# Substitutions in a nanobody against a DUF3572 protein

The target is a DUF3572 domain-containing protein from Rhizobiaceae: MKNRDIPADAEATAVAVLGWLANEPEMLSRFLALSGVQPTQLRRAVGDPAFLAGMLEFLMQHEPTLMEFCTATDTKPETVVEAYHRYAGPSFDSADF

The starting nanobody, numbered sequentially rather than by an antibody scheme: EVQLLESGGGLVQPGGSLRLSCAASGFTFSDYGMSWVRQAPGKGPEWVSAITGSSIYIDYADSVKGRFTISRDNSKNTLYLQMNSLRAEDTAVYYCAKNFFRRFGDFDYRGQGTLVTVSS

Here is the predicted structure of the unmutated complex.
Amino acid sequence: MKNRDIPADAEATAVAVLGWLANEPEMLSRFLALSGVQPTQLRRAVGDPAFLAGMLEFLMQHEPTLMEFCTATDTKPETVVEAYHRYAGPSFDSADF
Amino acid sequence: EVQLLESGGGLVQPGGSLRLSCAASGFTFSDYGMSWVRQAPGKGPEWVSAITGSSIYIDYADSVKGRFTISRDNSKNTLYLQMNSLRAEDTAVYYCAKNFFRRFGDFDYRGQGTLVTVSS
């Protein structure tokens, strides 16, 4: 189990990104295509920490998209980065698998 | 069309250093995260490092942490990898990639790569 305890603030950030992305249907569709997740699988996928890590990574890989989210939700970019770090822990903290 | 041109590889002794460069064109470089991927002889591709567009997030594979440093110069559309304390196991062709979807294993790399050989 790579996800043991996601901090509440990181989880709140991931939920906010998901909610924002849900109101961006073209962008959501592009993310799902890149991730290999079908729209019909989305409800199951959102329960998977690896999917949420990929969602945060998608936001972070394109700075204008990240800034749109941050502006729309009054969120600092550093908050998104911290959430990604928590979800993607294996790359930073491989000793705590 | 996205074009990526890696350079700076060569033959180096163990413990040595090299600095790789990646010249990017065909996209707004500063908007996108970038990564380095390497492929050793007889092995599959291995993710090495990634950096976001404004460098607010940087990540490394455990095998290179403390030895390699990724950086970018957005004014020159260039990505860098400073490789220090090189080891024989670092011998590989190194590719830069647009986007850093390490979670999904997909990398958008288009260049021929640059060969790094670490040998006595």

All structures and binding effects described here are predicted by computation; none has been measured.

## 1. p.Phe104Thr

The binder's Phe104, in CDR3, rests against target Phe31, Ser35 and Gly54. Would p.Phe104Thr be worth keeping? Not especially; predicted binding barely changes, and the starting design stays. Thr104 makes no lasting contact, and binder Arg103 leaves target Ala53, so these contacts seem to contribute little.

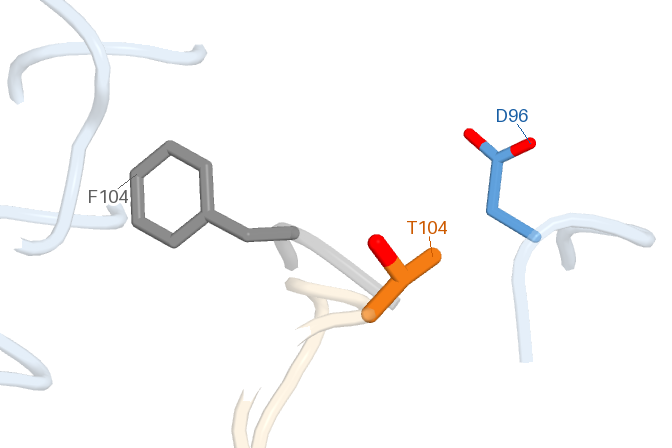
Close-up of p.Phe104Thr near target Asp96, with the old side chain overlaid in gray, the new one in orange and the target in blue. Here and below, any dashes link polar atoms that lie close in one sampled model; the text goes by what most predictions agree on, which may be fewer bonds.

## 2. p.Ile56Asn/p.Phe101Pro/p.Arg103Lys

Ile56 in CDR2 touches target Val81. In CDR3, Phe101 meets target Leu34, Phe58 and Gln61, and Arg103 meets target Ala53. If we introduce all three substitutions, does predicted binding go down? Yes, sharply, and no reliable complex emerges. Losing two hydrophobic side chains may be responsible, though the effects cannot be separated.

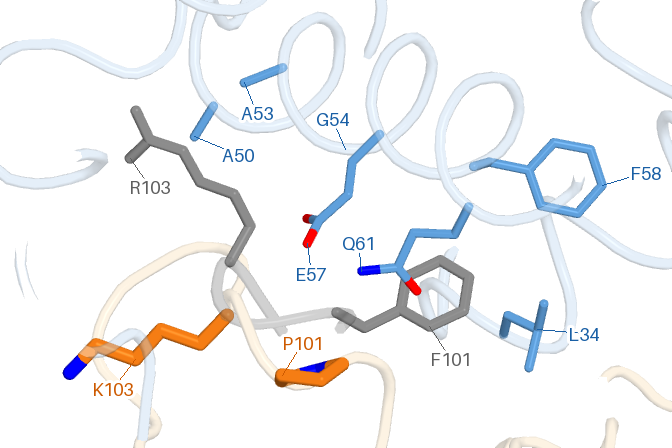
The p.Phe101Pro/p.Arg103Lys sites beside target Leu34, Ala53, Phe58 and Gln61.

## 3. p.Thr52Val/p.Asp59Thr/p.Phe100Asn

In CDR2, Thr52 grazes target Met60 and Glu63, and Asp59 grazes target Ser91 and Phe92. CDR3's Phe100 lies against target Glu57, Met60 and Gln61. How does this mutant compare with the best design so far in predicted affinity? It falls far short, with no dependable placement. The lost ring is a plausible, unproven cause.

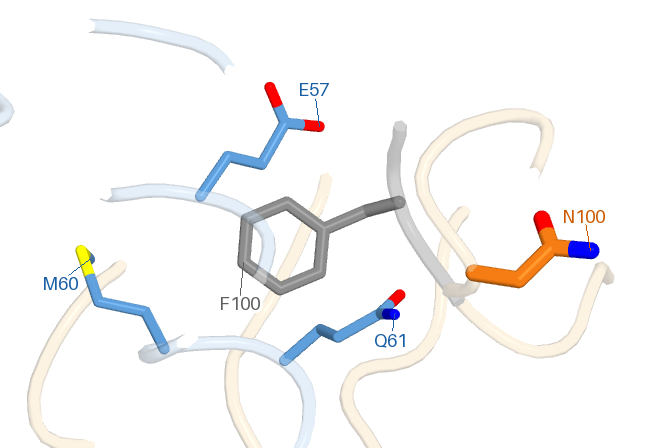
An overlay of p.Phe100Asn against target Glu57, Met60 and Gln61.

## 4. p.Asn99His/p.Phe101His/p.Phe104Asn

Within CDR3, Asn99 contacts target Gln61, while Phe101 and Phe104 cover the target patch around Leu34 and Ser35. Does replacing all three favor or disfavor binding? The prediction strongly disfavors it, leaving the docking uncertain. Polar replacements may suit this largely hydrophobic patch poorly, or His99 may be too large.

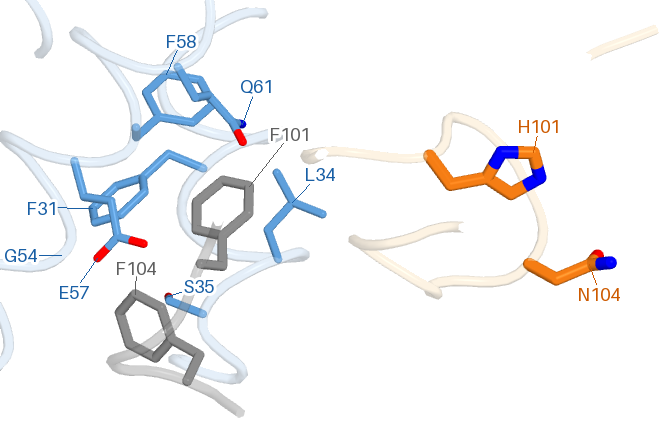
An overlay of p.Phe101His/p.Phe104Asn near target Phe31, Leu34, Ser35 and Phe58.

## 5. p.Asp31Arg/p.Gly33Leu/p.Phe100Pro

In CDR1, Asp31 and Gly33 form backbone-to-backbone hydrogen bonds with target Glu63 and Gln61, respectively. Asp31 also touches target Pro64, and binder Phe100 meets target Glu57, Met60 and Gln61. Judge this mutant: does predicted binding drop? Yes, steeply, and its position cannot be trusted. Proline could distort CDR3, but any of the substitutions might contribute.

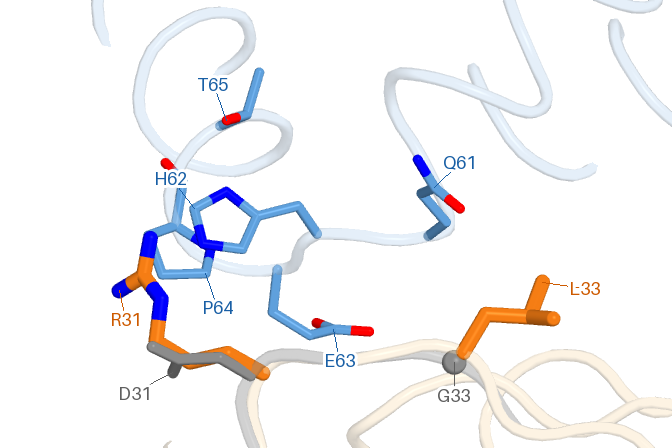
An overlay of p.Asp31Arg/p.Gly33Leu along target Gln61 through Thr65.

## 6. p.Gly53Tyr

The backbone of Gly53, in CDR2, hydrogen-bonds to target Glu63. With tyrosine here, is predicted binding increased, decreased or unchanged? Greatly decreased, without a convincing bound arrangement. The loop probably relies on glycine's small size or flexibility to approach the target.

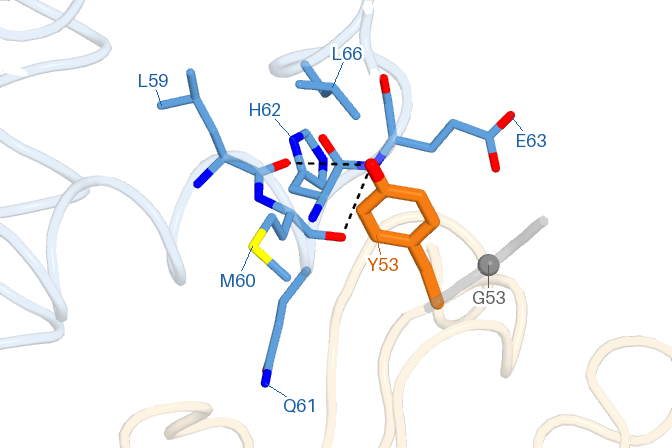
The p.Gly53Tyr site beside target Met60, Glu63 and Leu66.

## 7. p.Tyr32Arg

Tyr32 in CDR1 leans on target His62. Would arginine be worth adopting? No, predicted binding declines, and the binder's placement becomes uncertain. An aromatic face likely suits the histidine ring better than a flexible, charged chain does.

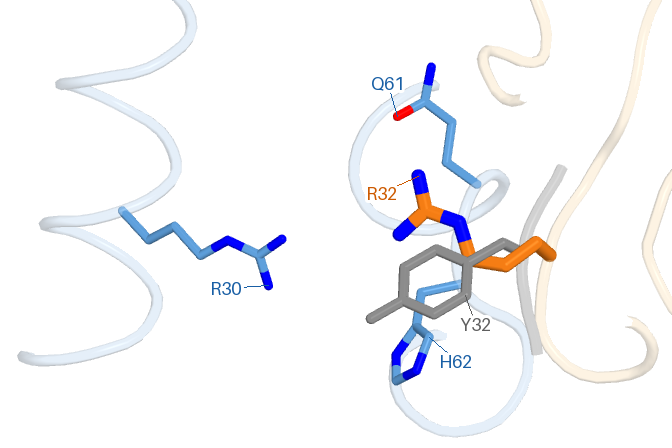
The p.Tyr32Arg site with target Arg30, Gln61 and His62.

## 8. p.Gly33Leu

Binder Gly33 holds target Gln61 through their backbones. If we introduce leucine on its own, does predicted binding go down? No, it goes up, and this becomes the best design so far. Leu33 keeps the hydrogen bond and adds packing against Gln61, probably filling space that glycine left empty. The fifth mutant's loss therefore likely involved its other substitutions.

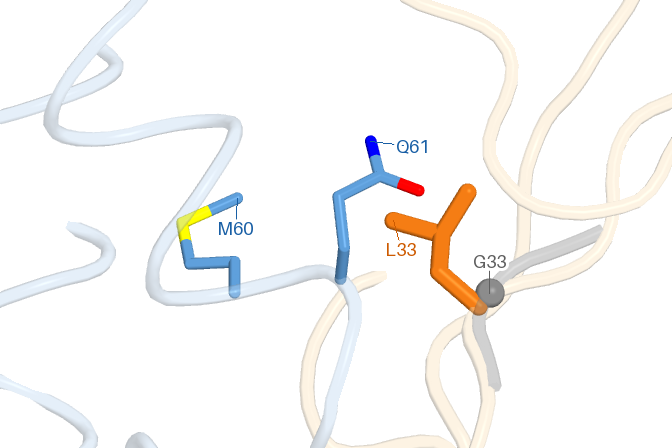
The p.Gly33Leu site next to target Met60 and Gln61.

## 9. p.Asn99Gly

With Leu33 in place, binder Asn99 only brushes target Gln61. How does a glycine mutant compare in predicted affinity? It outperforms the best design so far and is carried forward. Gly99 touches Gln61 just as lightly, so contacts do not explain the gain; perhaps CDR3 settles more easily.

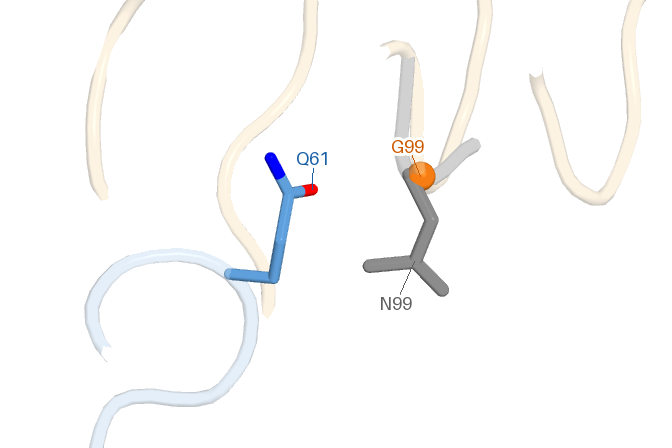
The p.Asn99Gly site near target Gln61.

## 10. p.Gly105Ile

Gly105 in CDR3 has no persistent contact with the target. Does isoleucine favor or disfavor binding? It disfavors predicted binding and is dropped. Ile105 gains no steady partner, and the binder shifts: its Asp31 loses target His62, and its Phe101 loses target Leu34 and Phe58. In this version of the binder, added bulk may disturb the interface indirectly.

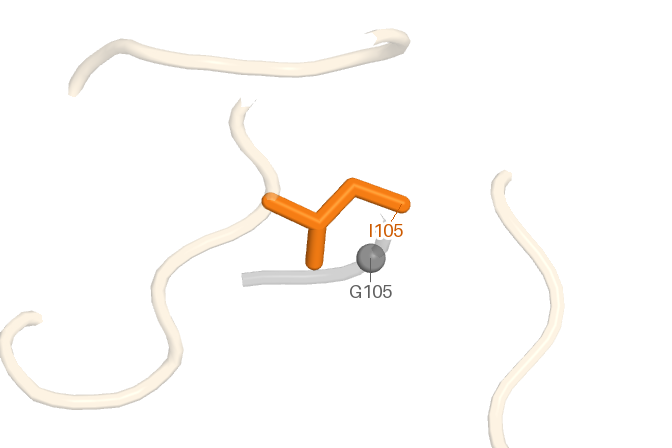
An overlay of p.Gly105Ile, with no target residue close enough to draw.

## 11. p.Thr52Ile/p.Gly53Tyr/p.Tyr57Leu

In CDR2, Thr52 skims target Met60 and Glu63, Gly53 bonds to that glutamate, and Tyr57 sits against target Met60, Val81 and Tyr84. Judge this mutant: does predicted binding drop? Yes, by a wide margin.

Tyr53 presses on Glu63 without the backbone hydrogen bond, Leu57 misses Tyr84, and Ile52 skims only Met60. Binder Ile56 gains target Glu78, while binder Phe101 loses target Glu57. Tyr53 was harmful alone, making it a likely contributor.

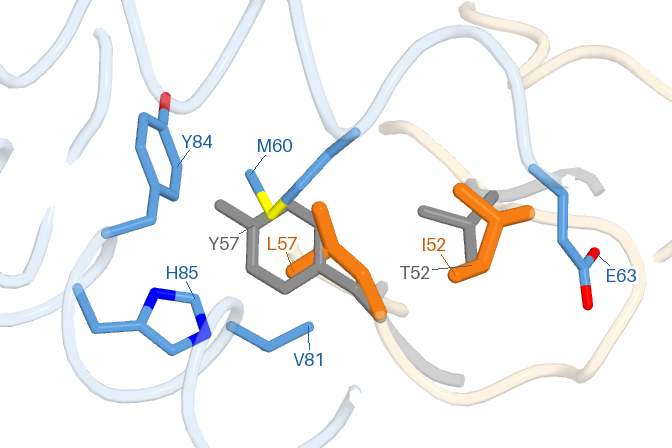
The p.Thr52Ile/p.Tyr57Leu sites among target Met60, Glu63, Val81 and Tyr84.

## 12. p.Tyr32Trp/p.Ser55Phe/p.Arg103Lys

Binder Tyr32 contacts target His62, CDR2's Ser55 has no steady partner, and binder Arg103 now touches target Ala50 and Phe92. With these substitutions, is predicted binding increased, decreased or unchanged? Increased, and all three are carried forward.

Trp32 spans target Gln61 and His62, while Phe55 and Lys103 make no lasting contact. The binder shifts, bringing its Phe100 onto target Glu57, Met60 and Gln61. Its Asp31 leaves His62, and its Gly53 and Ser54 lose backbone hydrogen bonds to target Glu63. The broader ring at 32 could explain the gain, but no mutant tests it alone.

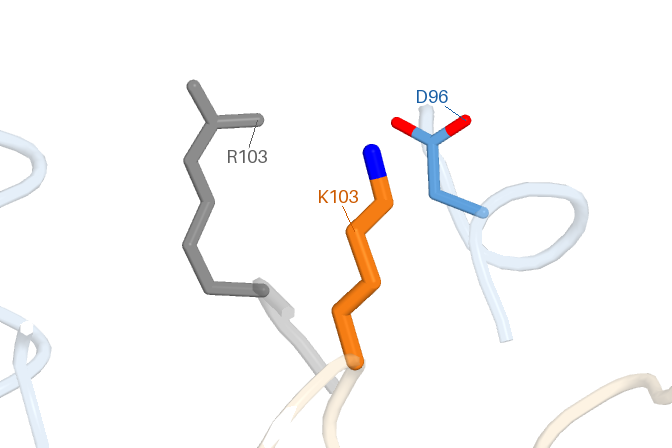
An overlay of p.Arg103Lys near target Asp96.

## 13. p.Ser54Arg

Ser54 in CDR2 hydrogen-bonds to target Glu63. Would arginine be worth keeping here? No, predicted binding declines. Arg54 gains a salt bridge, packing and a backbone hydrogen bond with Glu63, yet binder Ile56 loses target Val81. The charge pair may not repay the cost of restraining a long side chain and giving up hydrophobic contact.

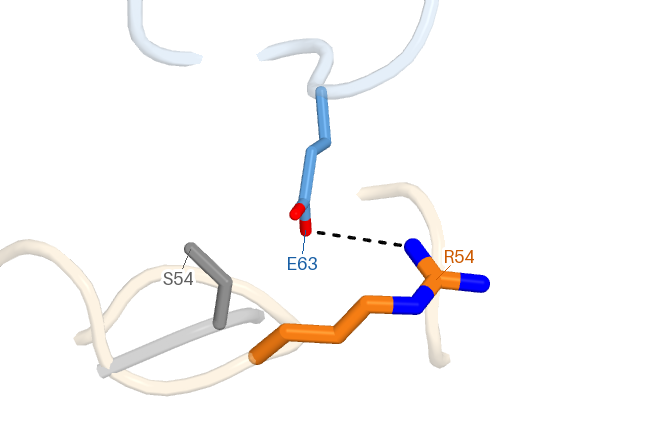
The p.Ser54Arg site beside target Glu63.

## 14. p.Trp32Gln/p.Gly53Arg/p.Arg102His

Binder Trp32 covers target Gln61 and His62, binder Gly53 lightly touches target Glu63, and CDR3's Arg102 forms a salt bridge with target Glu57. If we replace all three, does predicted binding go down? Yes, severely, with no credible complex to inspect. The lost ring, the bulk at 53 and the weakened charge pairing could each matter.

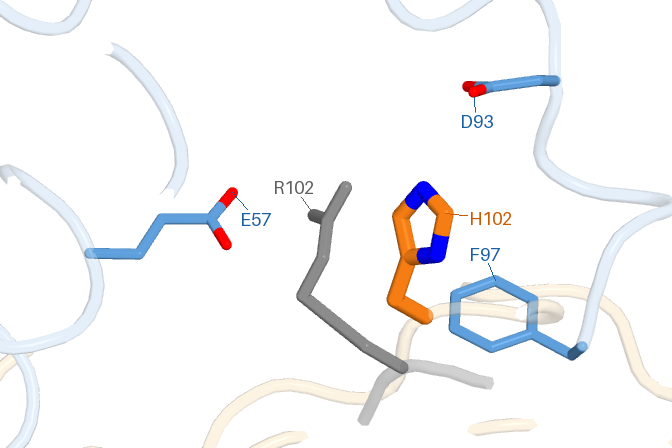
An overlay of p.Arg102His with target Glu57, Asp93 and Phe97.

## 15. p.Trp32Tyr/p.Leu33Gly/p.Lys103Gly

Binder Trp32 and Leu33 both press against target Gln61, while binder Lys103 has no steady partner. How does this mutant compare with the best design so far in predicted affinity? It falls far short.

Tyr32 retains target His62 and Gly33 retains the backbone bond, but neither packs against Gln61. Gly103 grazes target Glu57, and binder Ser54 regains its backbone bond to target Glu63. Uncovering Gln61 probably contributes, consistent with the earlier gain from Leu33 alone.

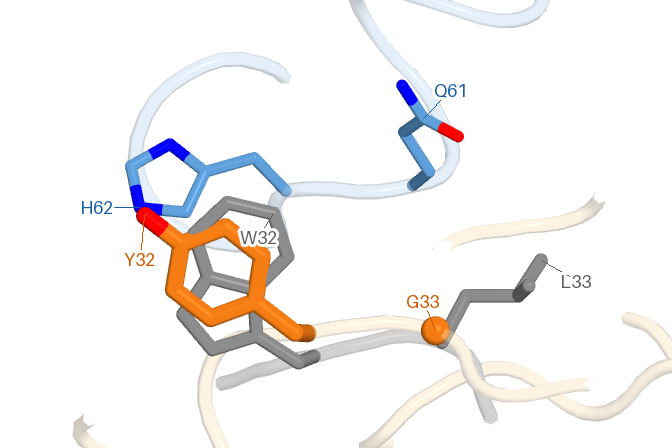
The p.Trp32Tyr/p.Leu33Gly sites beside target Gln61 and His62.

## 16. p.Gly105Ile

Binder Gly105 still lacks a steady target contact, but the design now carries Trp32, Phe55 and Lys103. Judge isoleucine in this setting: does predicted binding drop? No, it holds about steady, and glycine is retained. Ile105 again finds no partner, so its earlier penalty seems to have depended on the surrounding sequence and pose.

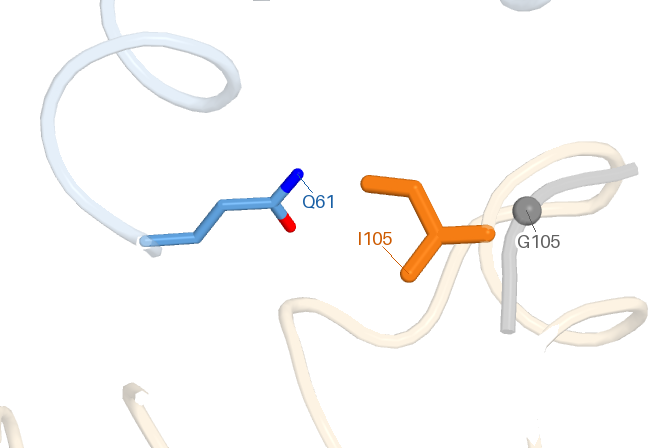
The p.Gly105Ile site with target Gln61.

## What does this target want from a binder?

The best design overall is the twelfth mutant, carrying p.Tyr32Trp/p.Gly33Leu/p.Ser55Phe/p.Asn99Gly/p.Arg103Lys. It is predicted to bind far better than the starting nanobody, with a confidently modelled interface.

Its sequence is: EVQLLESGGGLVQPGGSLRLSCAASGFTFSDWLMSWVRQAPGKGPEWVSAITGSFIYIDYADSVKGRFTISRDNSKNTLYLQMNSLRAEDTAVYYCAKGFFRKFGDFDYRGQGTLVTVSS

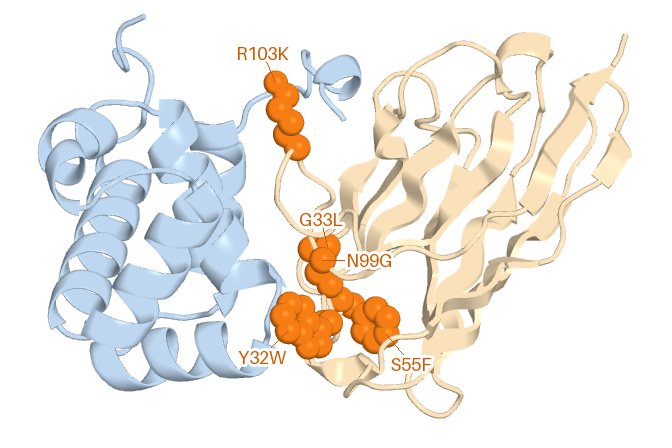
The whole final complex, with the target pale blue, the binder pale orange and side chains that differ from the start as orange spheres.

The predictions favor a binder that closely covers target Glu57 through Pro64, especially Gln61. In CDR1, that means backbone hydrogen bonds from positions 31 and 33, an aromatic ring at 32 and leucine at 33. In CDR2, they favor small Gly53 and Ser54 beside target Glu63, hydrophobic Ile56 against target Pro77 and Val81, and aromatic Tyr57 against target Met60, Val81, Tyr84 and His85.

In CDR3, the favored arrangement has glycine at 99, Phe100 across target Glu57, Met60, Gln61 and Tyr84, and Arg102 paired with target Glu57. Support for binder positions 31, 56, 57, 100 and 102 is less direct, since none was changed alone, and the ring at 104 appears dispensable, at least in the starting design.

The predictions argue against bulk at binder position 53, arginine at 32 or 54, and combinations that strip away the central aromatic side chains. Here they favor preserving close packing over adding a salt bridge at its expense.